# Substitutions in a nanobody against ribonuclease P protein

The target is the ribonuclease P protein component from Alphaproteobacteria.

Target sequence: MAEVAMAEPQRTSPERAEPQRKDGSSLARLKRRADFLRVAGVRRKWVTPGVMLQVANAQPDAQQAGPDGTTIQIGFTASRKVGNAVVRNRAIRRLKAVVDEVMPLYAKPGLDYVLIARRDTATRPYALLVEDLKLALRKTGALRADAPRTEGEAS

Starting nanobody, numbered sequentially along the chain: QVQLVESGGGVVQAGGSLRLSCAASGSLSNILLIAWYRQAPGNVRRLVAAIMVRTGTLNYEDSVRGRFTISRDNAENTVSLQMNSLKPEDTAIYYCNVYRRLDSGSGMEFSWGQGTQVTVSS

Computed backbone of the complex, before any changes:
Amino acid sequence: MAEVAMAEPQRTSPERAEPQRKDGSSLARLKRRADFLRVAGVRRKWVTPGVMLQVANAQPDAQQAGPDGTTIQIGFTASRKVGNAVVRNRAIRRLKAVVDEVMPLYAKPGLDYVLIARRDTATRPYALLVEDLKLALRKTGALRADAPRTEGEAS
Amino acid sequence: QVQLVESGGGVVQAGGSLRLSCAASGSLSNILLIAWYRQAPGNVRRLVAAIMVRTGTLNYEDSVRGRFTISRDNAENTVSLQMNSLKPEDTAIYYCNVYRRLDSGSGMEFSWGQGTQVTVSS
Repeated sequence: MAEVAMAEPQRTSPERAEPQRKDGSSLARLKRRADFLRVAGVRRKWVTPGVMLQVANAQPDAQQAGPDGTTIQIGFTASRKVGNAVVRNRAIRRLKAVVDEVMPLYAKPGLDYVLIARRDTATRPYALLVEDLKLALRKTGALRADAPRTEGEAS
Repeated sequence: QVQLVESGGGVVQAGGSLRLSCAASGSLSNILLIAWYRQAPGNVRRLVAAIMVRTGTLNYEDSVRGRFTISRDNAENTVSLQMNSLKPEDTAIYYCNVYRRLDSGSGMEFSWGQGTQVTVSS
């Protein structure tokens, strides 16, 4: 079944082998395979047309990324089922842009996030990717209590 | 990394105005959001106003919309919060906040100032 082969979407085999750094600084990134497997193993996730979001509590060790535990760590993956390398790289670039716009106001700090590209990530209208991520944050319980409300919501 | 210094707080009568300023220095690359938050006694820190740097989009808490104005001066690396028609409910410590993408990857970091007290007497 092709779906069984897709059971490893959290990994982009060729691209994730690129400049991996074991950065021990407070700026640590979700770039290693073990990090992606850990977050996937929590099974706290939501799938939207443009992205699948996985969420985990930040590592419980004394190593909090920020001085007050307010850092967000984010990983990105795109499997070969998303497309060729050009398509996967475009999808990842688009997800990085969406993250930069959405996460500052909407995402809880102190969590690790993995964004997994989908077949439509590279071509889906940008505004819809933004709404996908906001929805995924809400559905995974990772939406900040003080996130801005949309038009028409109770204020 | 990013150092933030707030100023402009103080005691003011209800109906009055104050202008808060936040001076930023240090590693100012890849800033995604500049914001003011406030924390009233016994409450959690909450967003007051924000600028999304890439788009220029402004966000305001409903209770301050129309009374407060956030603005940015890129040349001075400052952000200001003009607060008009102040109410006792606006009494809080006001914090400047910068959210940036870290240069070495896709990690993100909040930076906070020390806060400035605003007290609105009735």

All structures and effects on binding described here are computed rather than measured.

## N to W at position 59, R to H at 101, M to I at 108

These binder substitutions are predicted to be strongly deleterious. In the starting design, N59 rests on target P148, R101 forms a salt bridge with target D100, and M108 pairs backbones with target I72 while contacting target I74, V99 and D100. The candidate has no reliable pose, but a mostly uncharged histidine would plausibly forfeit the salt bridge.

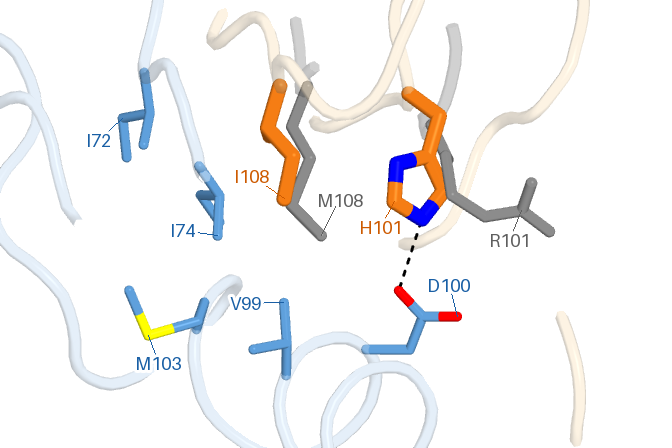
M to I at position 108 and R to H at 101 (old side chains gray, new orange), with target I72, I74, V99, D100 and M103 (blue). These views use one predicted model apiece and draw its polar contacts as dashes; only those that persist from model to model count as bonds in the text.

## L to Y at position 32, R to Y at 101

A strongly deleterious effect is predicted relative to the starting design, still the current lead. Both original residues meet target D100, L32 through packing and R101 through charge. Tyrosine cannot replace that charge, although without a dependable pose this explanation is tentative.

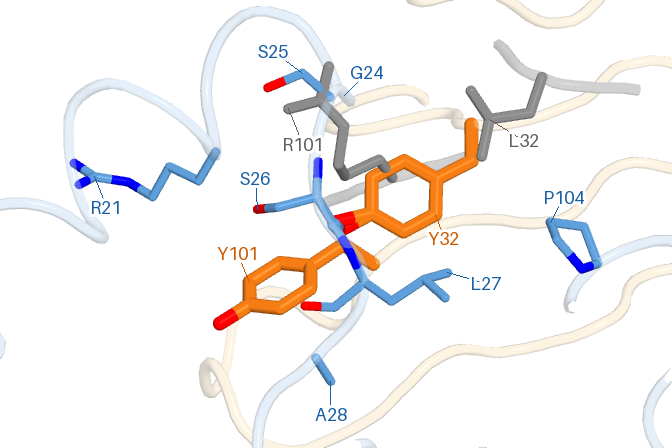
L to Y at position 32 and R to Y at 101, with target R21, G24 to A28 and P104.

## L to D at position 32, F to L at 110

This pair is predicted to be severely deleterious. No convincing complex emerges. Aspartate might repel target D100, while leucine offers less surface than F110 for packing against target T70 and I72.

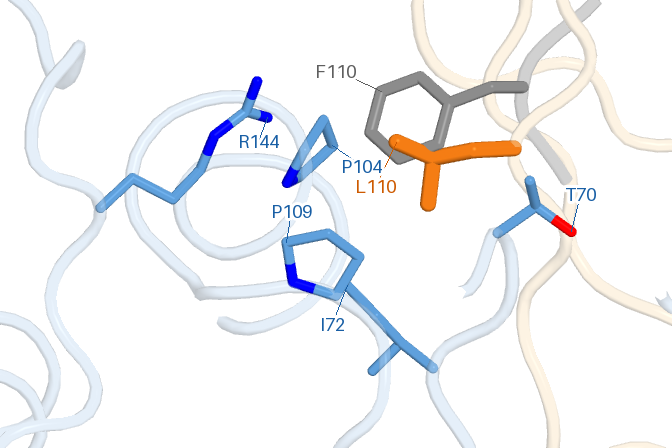
F to L at position 110, with target T70, I72, P104, P109 and R144.

## Y to R at position 99, F to M at 110

The prediction here is deleterious. In a shifted pose, R99 and M110 hydrogen-bond to the backbones of target P104 and T70, respectively, but both lose the aromatic residues' packing against target I72. R99 also approaches target R144, suggesting charge repulsion.

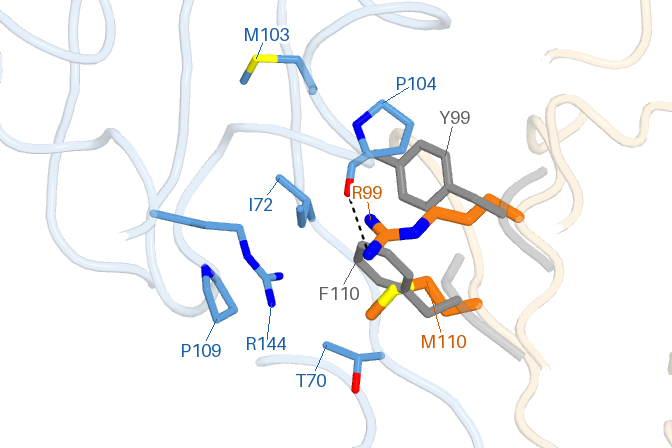
F to M at position 110 and Y to R at 99, with target T70, I72, P104 and R144.

## L to N at position 32, S to H at 104, G to W at 105

Together, these substitutions are predicted to be neutral and are not retained. N32 adds hydrogen bonds to target D100, H104 grazes target R32, and W105 covers target F76, K96 and D100, whereas glycine only brushes target R29. The pose shifts, and binder R45 gains a salt bridge with target D68. The contacts do not explain why these additions bring no benefit.

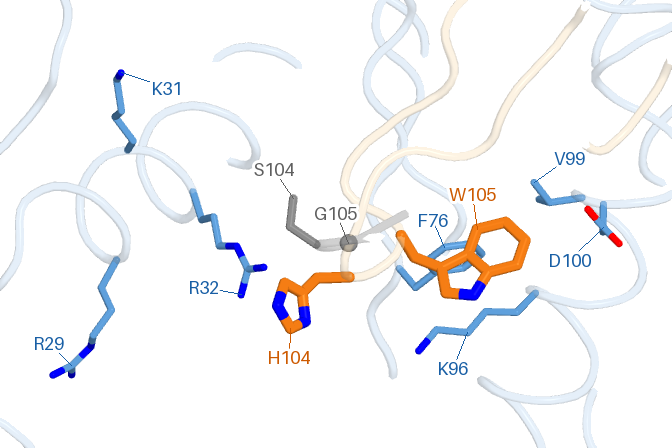
G to W at position 105 and S to H at 104, with target R29, R32, F76, K96 and D100.

## M to G at position 52, R to Y at 54

This CDR2 candidate is predicted to be strongly deleterious. In the current lead, M52 lies against target E101 and L105, and R54 hydrogen-bonds to target Y126. Glycine presumably removes that packing, though the candidate cannot be placed reliably.

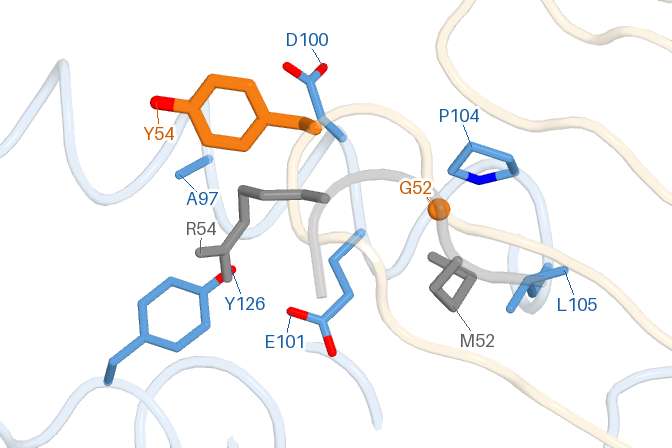
R to Y at position 54 and M to G at 52, with target E101, L105 and Y126.

## L to W at position 33, S to V at 106

The predicted effect is deleterious. W33 keeps leucine's partners, target P104 and L105, but in a different pose, perhaps to accommodate its bulk. V106 loses serine's hydrogen bond to the target I74 backbone and its contact with target F76.

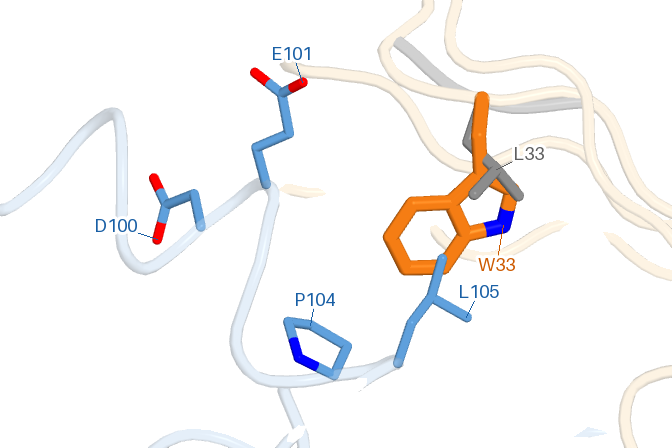
L to W at position 33, with target P104 and L105 and the old binder superposed on the new pose.

## S to G at position 104, S to F at 106

This candidate is predicted to be beneficial and becomes the current lead. S104 has no stable partner, whereas the G104 backbone hydrogen-bonds to target K31. F106 gives up serine's hydrogen bond and lies against target F76 and K96. Glycine's flexibility may help the loop settle, while phenylalanine suits an aromatic ring and a lysine's aliphatic stem.

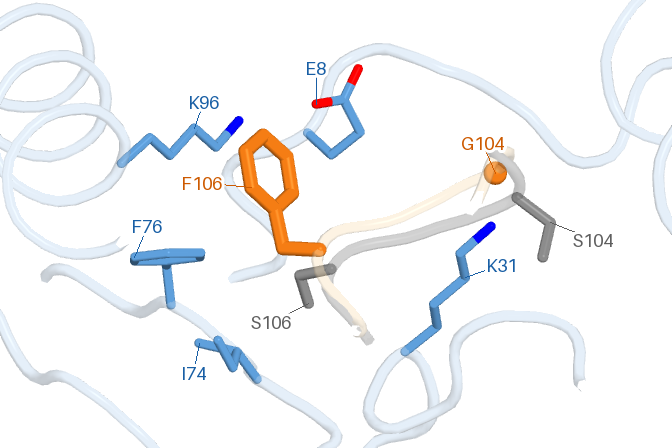
S to F at position 106 and S to G at 104, with target K31, F76 and K96 and the old binder superposed.

## L to I at position 102, F to A at 110

A beneficial effect is predicted, and both substitutions are carried forward. As the pose shifts, I102 packs against target L27, whereas leucine only skims target S26 and Q73. A110 loses the contacts F110 makes in the preceding lead with target P109 and R144, but retains backbone pairing with target T70. The ring therefore seems dispensable in this setting.

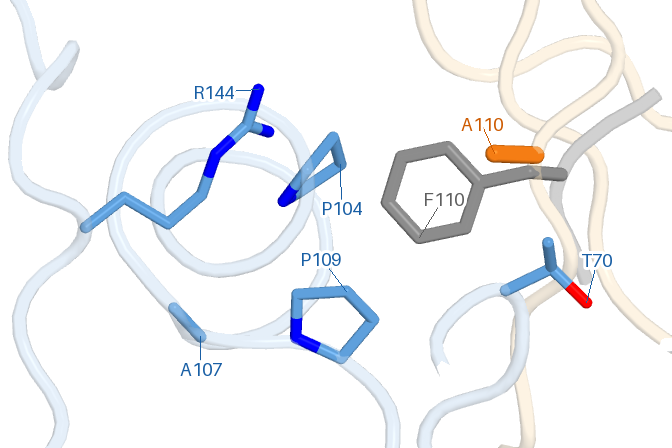
F to A at position 110, with target T70, P109 and R144.

## L to M at position 32, D to F at 103

These changes are predicted to be deleterious. L32 contacts target D100 and D103 grazes target L27, but neither replacement finds a steady partner. The shifted pose gains contacts elsewhere, yet losses including the backbone pairing of binder M108 with target I72 may outweigh them.

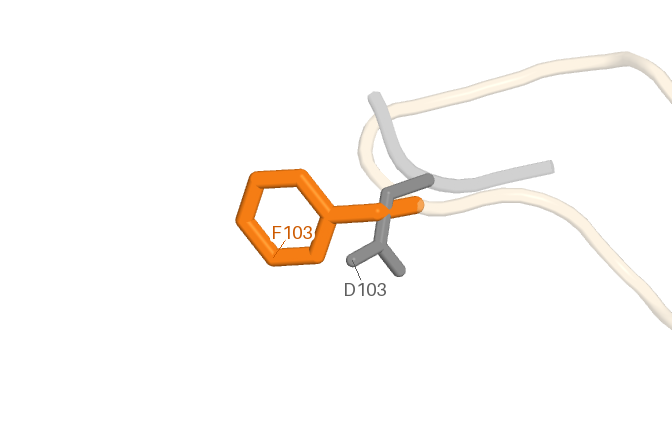
D to F at position 103, with the old binder superposed and no target residue near enough to draw.

## L to I at position 32, M to L at 52, L to T at 58

Predicted to be beneficial, this combination becomes the current lead. I32 stays against target D100, L52 exchanges target L105 for D100 while keeping E101, and position 58 remains without stable contact. Binder I102 gains packing against target S26 and A28, although binder Y37 loses its hydrogen bond to target R144. Subtle repacking may be responsible, but no single substitution can be credited.

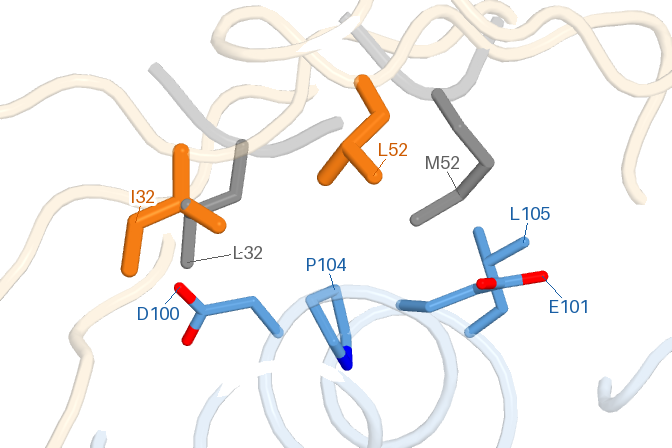
M to L at position 52 and L to I at 32, with target D100, E101, P104 and L105.

## I to N at position 32, G to E at 105

The pair is predicted to be strongly deleterious. The binder adopts another pose, where E105 forms a salt bridge with target K31 but N32 scarcely reaches isoleucine's partner, target D100. Since N32 also occurs in the neutral candidate, its polarity alone is an unlikely explanation.

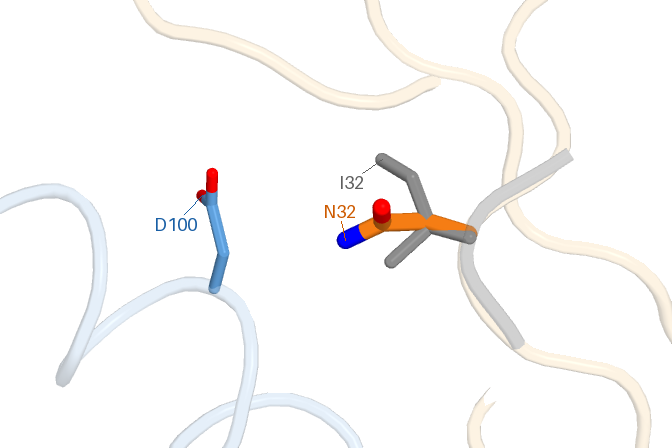
I to N at position 32, with target D100 and the old binder superposed.

## I to R at position 32, M to D at 108

A severely deleterious outcome is predicted. In the current lead, I32 contacts target D100, and M108 nestles against target I72, M103 and P104. No trustworthy pose results, but burying aspartate in that nonpolar patch would probably be costly.

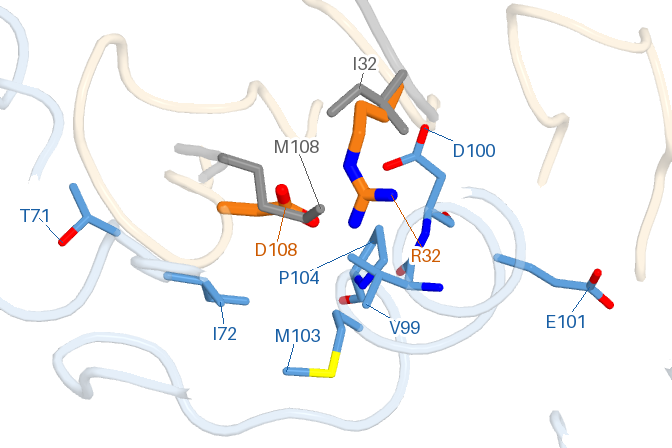
M to D at position 108 and I to R at 32, laid onto the earlier pose, with target I72, D100, M103 and P104.

## L to G at position 52, F to G at 106, A to S at 110

This candidate is predicted to be highly deleterious. In its altered pose, G52 retains only a glancing contact with target E101, G106 leaves target F76 and K96, and S110 loses backbone pairing with target T70. Removing two hydrophobic side chains plausibly destabilizes the original arrangement.

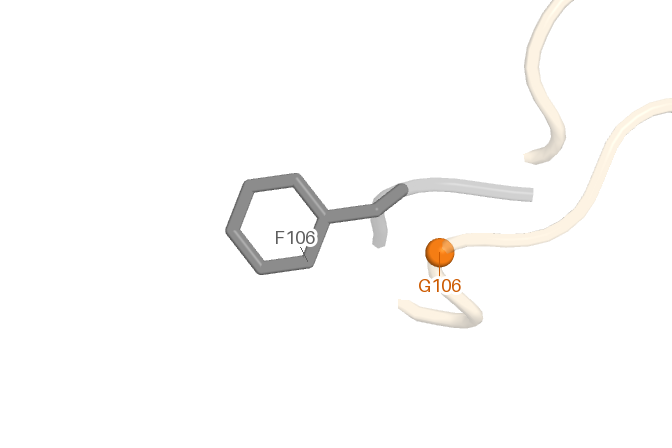
F to G at position 106, with the old binder superposed and no target residue near enough to draw.

## L to P at position 33, G to V at 104

The prediction is strongly deleterious, leaving the current lead unchanged. L33 normally covers target P104 and L105, and the G104 backbone bonds to target K31. Proline and valine both restrict backbone geometry and may distort these loops, although no reliable pose shows this.

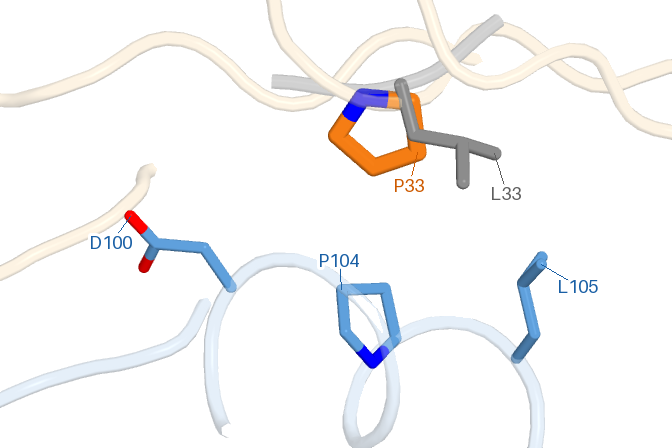
L to P at position 33, with target D100, P104 and L105.

## The final design and what the predictions favor

The best design carries I32, L52, T58, I102, G104, F106 and A110, a set predicted to be strongly beneficial relative to the start, with a confidently modelled interface.

Final sequence: QVQLVESGGGVVQAGGSLRLSCAASGSLSNIILIAWYRQAPGNVRRLVAAILVRTGTTNYEDSVRGRFTISRDNAENTVSLQMNSLKPEDTAIYYCNVYRRIDGGFGMEASWGQGTQVTVSS

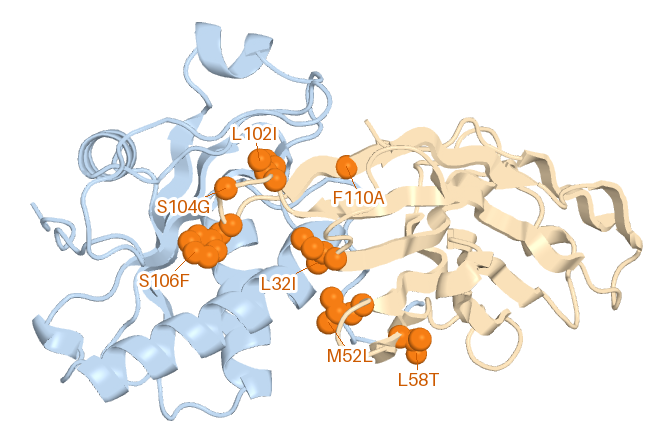
The final complex, with the target pale blue, the binder pale orange and substituted side chains as orange spheres.

The predictions favor a CDR3 that combines backbone pairing with hydrophobic packing. M108 and A110 pair with the backbones of target I72 and T70; position 108 also supplies a nonpolar side chain, while a small one suffices at 110. Aromatic Y99 suits target I72 and P104, and F106 suits target F76 and K96. Branched I102 lies along target S26 to A28, flexible G104 reaches target K31, and positive R101 complements target D100. Outside CDR3, medium aliphatic residues at 32, 33 and 52 fit the target helix spanning D100 to L105.

Because every candidate combines substitutions, individual preferences remain inferences. The predictions disfavor losing the charge at binder position 101, adding charge at 99 or 108, stripping 52 or 106 to glycine, and placing proline or tryptophan at 33. A new hydrogen bond or salt bridge does not appear to compensate for disrupting the established contacts.